# Minibinder mutations against an Acidobacteriota PBP domain-containing protein

Target, a PBP domain-containing protein from an Acidobacteriota bacterium: MRMRFTICALAFFFATLTPCFAHHTAVIVNKDNAVANVTSAQLTKIIRGEVKKWADGKNVILVLHKDSAGEREALERLNKMSPGEWTGFAIAHKDTIIFVDTDADVIKAVQAEPGALGLIEVRSIDNSVSVIRVDSKLPMEVGYLPH

Starting binder: SERMKREALRILFEILLAGMARLTERLRRNPGERGEETFQRDLTRLYKTYFEVEDAIEAFFAALA

Structure prediction before any mutation:
């Protein structure tokens, strides 16, 4: 009885935490990019195309996973753009945006482009790219990206 | 066998909880002291471990169904 109750309590407790982690997205950059932390405001400007260059002069290149509902929703919240506005933005910035189909392709493009920034699910992170902090928070912390 | 599966679940949850606590503590305390490359490697390792345990838990419950 107590052992089953303890296991159920831990499972219930963990289950109440896991929904918060299931949709967390990490912001990744090329390993040669010295940026380690940005504010949420700085990230928003970068995603909106208002920042053209990193501090070291490399061109900012966005790597977008156009078919991911979760990444699209995060980008729309950061950009404050409707789907039609987002389409127009993507066309206007075709020289600085790379479109891909999977998180693996985001990683590959970010690894290949020194000025690249992309979004992937935390589950997809590996050592080929660098994860940046947002407002000094880690990807699985509350408040890392807007909801 | 069902008893063993429940005991394995308890152990896996305990390992996962300990891993989450370890991740938070290590990365909060001294990310810059050990350098950015070490921070990135440790973060990636800990997240991979977290999801490997989660996948094992899900597979265990799927086998019970």
């Amino acid at each position: 009885m107590r052992m089953r109750f303890t296991i159920c309590a831990l499972a219930f407790f963990f289950a109440t935490l896991t929904p918060c982690f299931a949709h967390h997205t990490a912001v990744i950059v090329n390993k040669d990019n010295a940026v380690a932390n940005v504010t949420s405001a700085q990230l928003t400007k970068i995603i909106r195309g208002e920042v053209k260059k990193w501090a070291d002069g490399k061109n900012v290149i966005l790597v977008l996973h156009k078919d991911s509902a979760g990444e699209r929703e995060a980008l729309e919240r950061l950009n404050k753009m409707s789907p039609g506005e987002w389409t127009g933005f993507a066309i206007a910035h075709k020289d600085t945006i790379i479109f891909v189909d999977t998180d693996a392709d985001v990683i590959k493009a970010v690894q290949a482009e020194p000025g690249a920034l992309g979004l992937i699910e935390v589950r997809s992170i590996d050592n080929s790219v660098s994860v940046i902090r947002v407002d000094s928070k880690l990807p699985m912390e509350v408040g890392y990206l807007p909801h | 066998s069902e008893r063993m599966k429940r005991e394995a679940l308890r152990i896996l949850f305990e390992i996962l909880l300990a891993g989450m606590a370890r991740l938070t503590e290590r990365l909060r305390r001294n990310p810059g002291e050990r350098g950015e490359e070490t921070f990135q490697r440790d973060l990636t390792r800990l997240y991979k471990t977290y999801f490997e345990v989660e996948d094992a838990i899900e597979a265990f419950f799927a086998a019970l169904a």

All structures here were modeled, so every effect on binding is a prediction rather than a measurement.

## F13M and Q40F

The F13M/Q40F variant was predicted to associate far less readily than the starting design, which remained the current lead. F13, in binder helix 1, had rested against target F14. Q40, in helix 2, had lain against target S130 and V131 and hydrogen-bonded to the V131 backbone. Phenylalanine cannot make that bond, a plausible cost, although either mutation could explain why no reliable binding mode emerged.

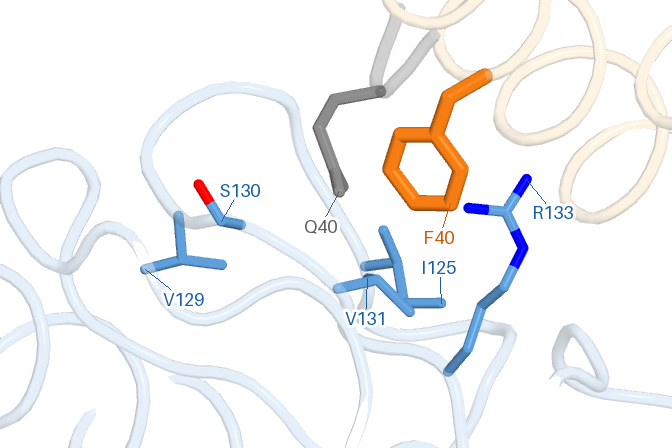
Q40F near target S130, V131 and R133, with the old side chain gray, the new one orange and target residues blue. Here and below, any dashes link polar atoms that lie close in one sampled model; some don't hold up in repeat predictions, and the text doesn't count them.

## L16Y and Q40L

L16Y with Q40L greatly weakened predicted binding, and the pair was dropped. L16, in helix 1, had no consistent target partner, while leucine at position 40 removed the amide that bonded to the target's strand. The complex could not be modeled with confidence. Suspicion fell on Q40 again, though the bulkier Y16 might have contributed.

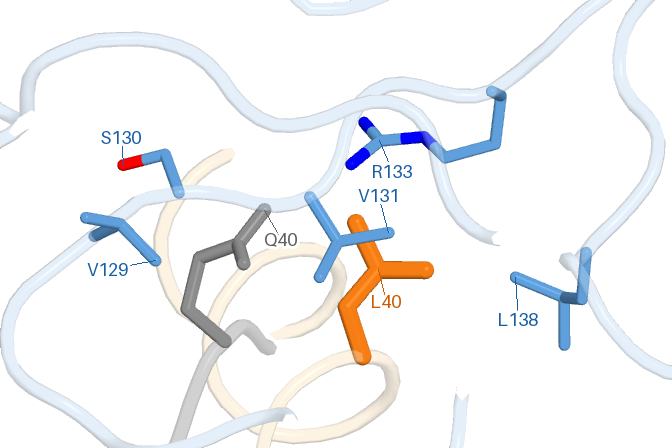
Q40L overlaid on the lead's pose, near target S130, V131 and L138.

## F51W

With F51W alone, the design was likely a far poorer binder than the current lead. F51, in helix 2, had covered the target's helical residues V122 and R123. Tryptophan gave no dependable pose, suggesting that its larger ring fitted this surface badly. Phenylalanine stayed.

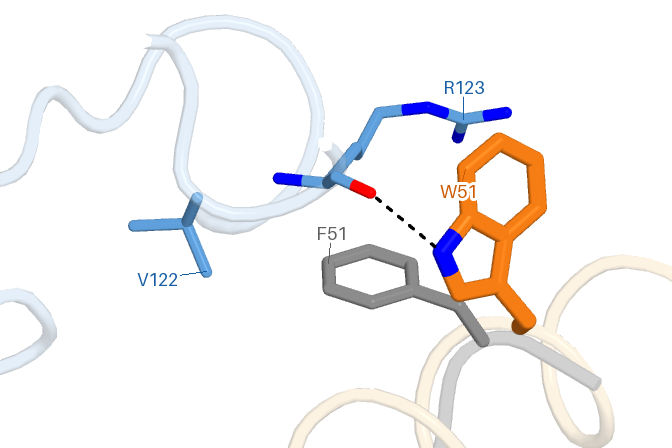
F51W beside target V122 and R123.

## E36Q and F51Q

The E36Q/F51Q variant was expected to engage the target much less readily and was discarded. In helix 2, E36Q removed the charge behind a salt bridge to target R133, and F51Q replaced the ring on target V122 and R123 with a polar amide. Either loss could account for the uncertain placement of the binder.

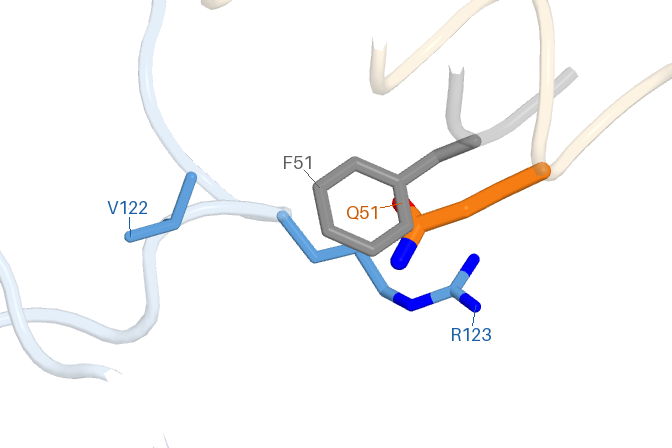
F51Q superimposed on the lead's pose, beside target V122 and R123.

## E7Q and F51W

E7Q with F51W weakened predicted binding and was not kept. E7, in helix 1, had only grazed target M3, and Q7 had no regular partner. W51 stayed against target R123 but exchanged V122 for F21 and A22, while binder L9 and Y50 picked up target F14 and F21. The ring thus found another resting place, though the contacts did not explain why E7Q softened the penalty.

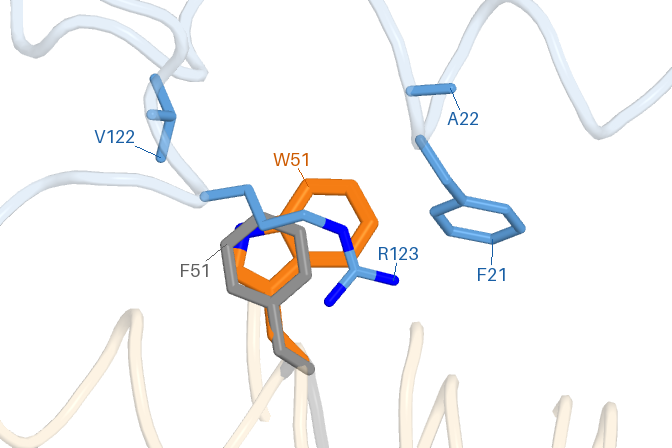
F51W with the old binder laid onto the new pose, near target F21, A22, V122 and R123.

## F13L

F13L produced a binder likely on par with the current lead, and it was not adopted. The pose shifted, and the smaller leucine lost the contact with target F14 without finding a replacement. That aromatic pairing was apparently dispensable.

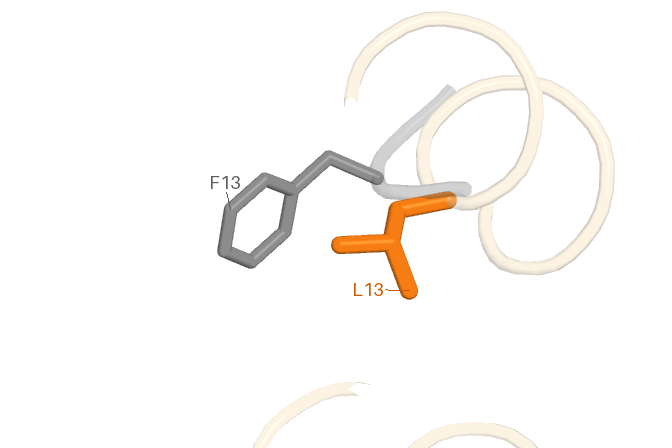
F13L with the old binder laid onto the new pose, with no target residue close enough to draw.

## R6E and F39N

The R6E/F39N variant was predicted to associate less readily, so the current lead stood. R6, in helix 1, had merely brushed target I7, whereas F39, in helix 2, had lain against target R133 and L138. A small polar asparagine would cover those side chains poorly. No trustworthy pose was found, however, and the charge reversal at position 6 could not be excluded as a cause.

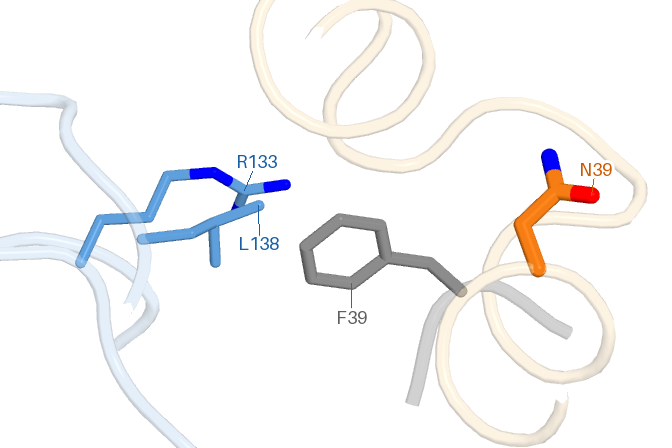
F39N beside target R133 and L138.

## R6Y

R6Y left predicted binding essentially unchanged and was set aside. The pose moved, and a glancing contact with target I7 became an equally faint one with target L10. Neither the positive charge nor the ring seemed to contribute much here.

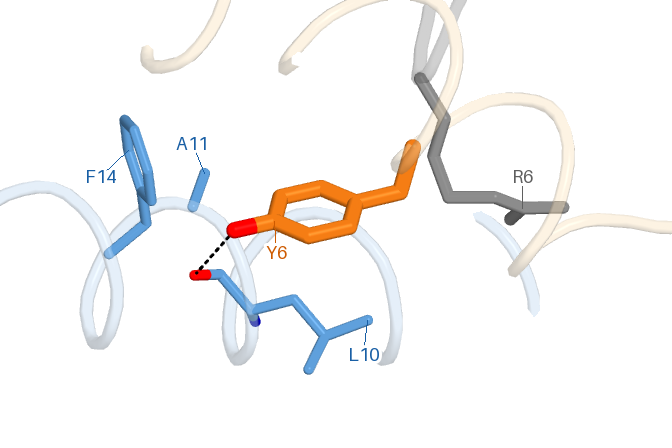
R6Y with the old binder laid onto the new pose, near target L10, A11 and F14.

## T24S and E54F

T24S with E54F gave a likely better binder, which became the current lead. In helix 1, T24 had lacked a steady partner, and S24 lightly touched target L138 and E141. In helix 2, E54F traded a salt bridge to target R123 for packing on target T18, F21 and A22.

As the pose shifted, binder L9, L17 and M20 gained contacts with target F14, F21 and M140, respectively. Added nonpolar contact may have outweighed the lost salt bridge, but neither mutation was tested alone.

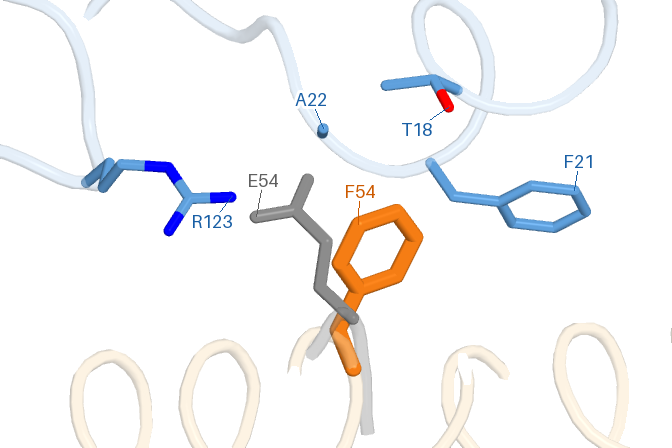
E54F with the old binder laid onto the new pose, near target T18, F21, A22 and R123.

## L43G

The L43G variant was predicted to associate far more readily and took over as the current lead. L43, in helix 2, had pressed on target V131 and L138, whereas glycine made no lasting contact. The binder repositioned: its F13 and L16 settled on target M140, and its M20 on target L138. Binder L9, F13 and L17 gave up their contacts with target F14 and F21.

Glycine usually destabilizes helices, and here it also removed hydrophobic packing. A reasonable inference is that the leucine had obstructed a better fit between helix 1 and the target's L138–E141 loop.

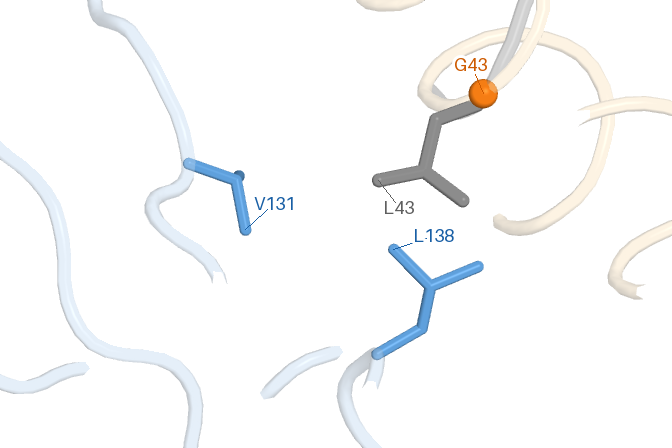
L43G beside target V131 and L138.

## F13S and D55N

F13S with D55N sharply weakened predicted binding, and neither was retained. Serine removed the nonpolar bulk that now lay on target M140, while asparagine neutralized the helix 2 salt bridge to target R123. No credible pose remained, and the two effects could not be separated.

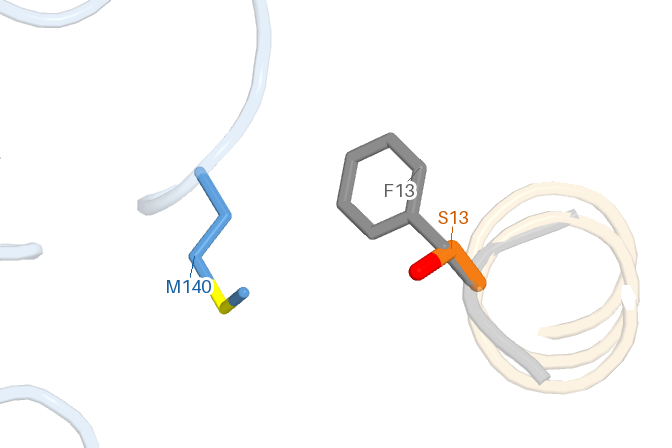
F13S overlaid on the lead's pose, beside target M140.

## L27R

L27R made the design a far poorer binder in the models and was rejected. L27, in helix 1, had only skimmed target R133, yet the variant had no well-defined pose. So faint a contact could hardly explain this. Repulsion between the two arginines, or disturbed packing within the binder, might have been responsible.

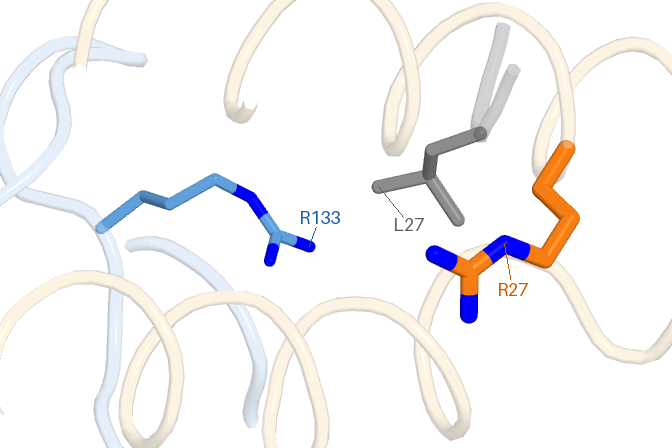
L27R superimposed on the lead's pose, beside target R133.

## F13W and F54Y

The F13W/F54Y variant was expected to associate about as readily as the current lead, which stayed in place. W13 sat on target M140 as F13 had. F54 by now made only marginal contact with target R123, and Y54 did the same. Both sites seemed to accept a different aromatic ring without benefiting from it.

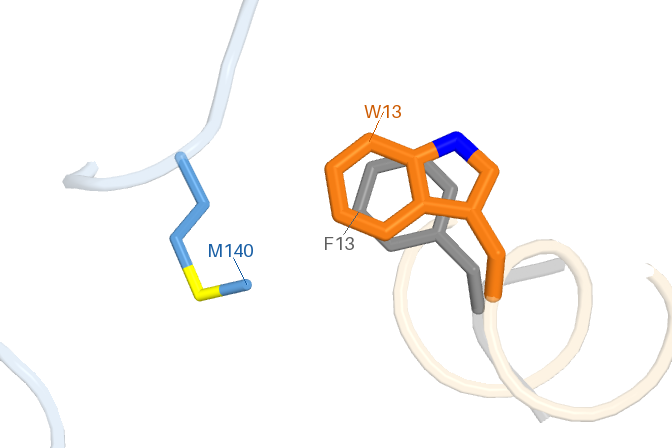
F13W beside target M140.

## F13L and M20Q

F13L with M20Q strengthened predicted binding, and both entered the current lead. L13 preserved the packing on target M140. In helix 1, M20 had lain against target L138 and E141; Q20 kept the L138 contact and hydrogen-bonded to the backbone of target P139. Meanwhile binder Y47 lost its own bond to that backbone, and binder Y47 and F51 both left target M140.

Glutamine plausibly suited this loop by combining a stem that packs with a tip that bonds. F13L had been neutral alone, but in a different setting, so the gain could not be assigned to M20Q alone.

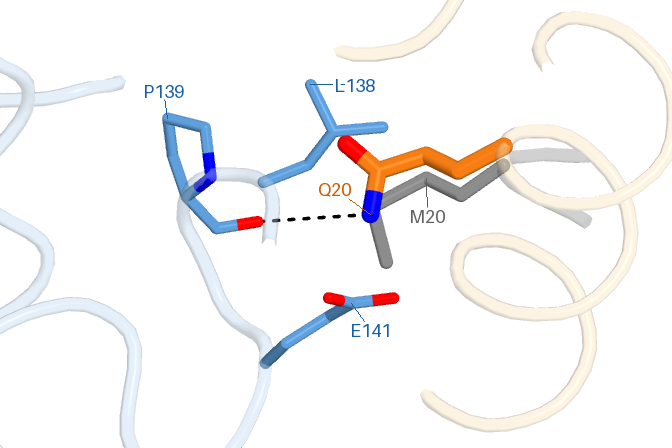
M20Q near target L138, P139 and E141.

## Q40L

With Q40L alone, the design was likely a much poorer binder, so glutamine was retained. Leucine could offer packing against target S130 and V131, but no hydrogen bond to the V131 backbone, and the model no longer placed the binder reliably. This variant isolated position 40 and supported the inference that the target's strand needed a polar partner.

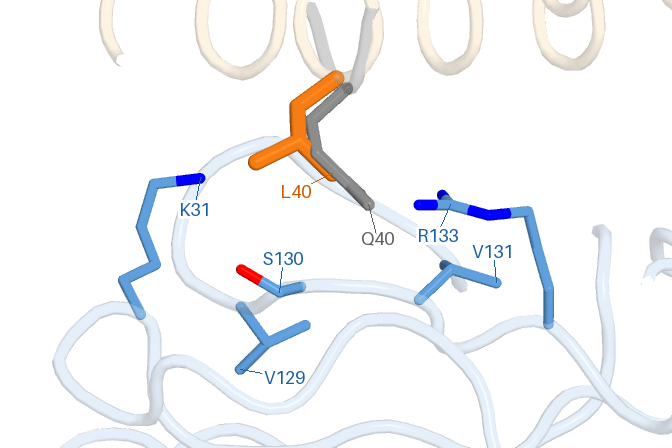
Q40L overlaid on the lead's pose, near target S130, V131 and R133.

## T44G and Y47W

The T44G/Y47W variant was predicted to associate far less readily and was abandoned. In helix 2, T44 had fitted against target I125, D126 and N127, hydrogen-bonding to N127, while Y47 had covered target V122, I125 and P139. No convincing pose survived. Glycine removed the threonine's side chain and may have loosened the helix, while tryptophan may have crowded the interface.

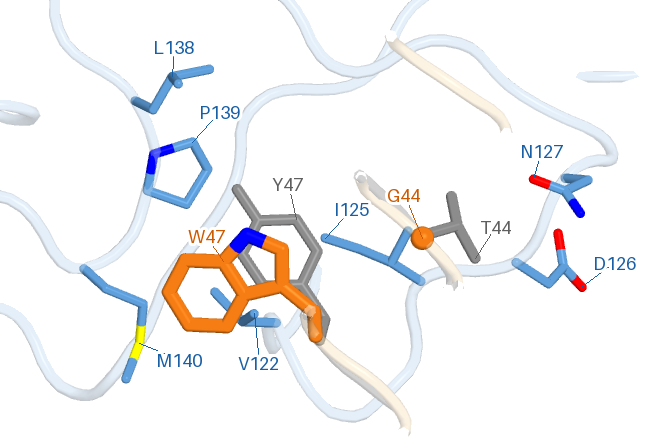
T44G and Y47W superimposed on the lead's pose, near target V122, I125, N127 and P139.

## Q40H and Y47F

Q40H with Y47F greatly weakened predicted binding, leaving the current lead in place. Histidine can form hydrogen bonds, but its rigid ring may not have reached the target V131 backbone as glutamine did. Y47F removed a hydroxyl from the ring lying on target V122, I125 and P139. With no secure pose to inspect, the cause remained open, although every variant replacing Q40 had fared badly.

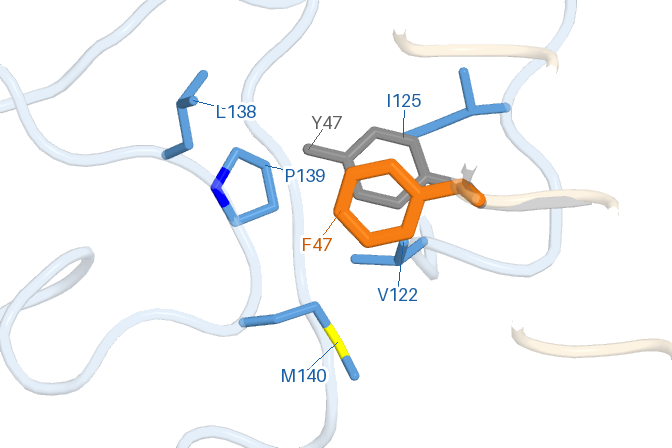
Y47F overlaid on the lead's pose, near target V122, I125 and P139.

## The resulting design

The best design carried F13L, M20Q, T24S, L43G and E54F. It had a confidently modeled interface and was predicted to bind far better than the starting design.

Its sequence: SERMKREALRILLEILLAGQARLSERLRRNPGERGEETFQRDGTRLYKTYFEVFDAIEAFFAALA

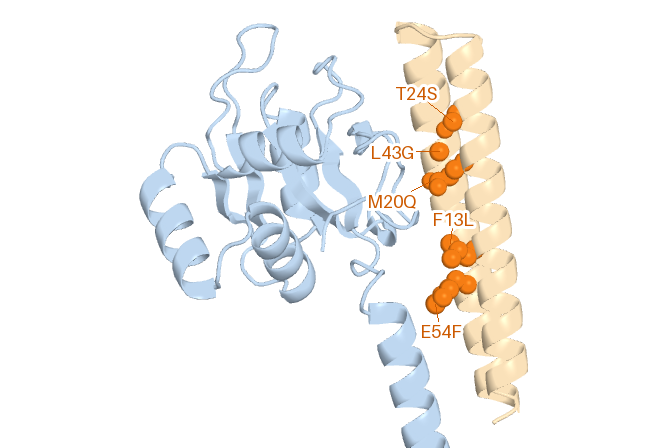
The whole final complex, with the target pale blue, the binder pale orange and side chains that differ from the start as orange spheres.

## What the target wants from a binder

On helix 2, the predictions favored glutamine at position 40, bonding to the target V131 backbone, and phenylalanine at 51, covering target V122 and R123. Glycine was strongly preferred to leucine at 43, probably because it made room. The modeled interface also used binder T44 to bond to target N127, aromatic F39, Y47 and Y50 to cover target L138, I125 and M140, and acidic E36 and D55 to pair with target R133 and R123. None of those positions was changed alone, so their individual importance was less certain.

On helix 1, the predictions favored nonpolar side chains at 13, 16 and 17 around target M140, with glutamine at 20 reaching the target P139 backbone. Contacts with the target's N-terminal F14 and F21 appeared expendable.

The clearest changes to avoid, according to the models, were replacing Q40, enlarging F51 to tryptophan and placing arginine at 27, near target R133.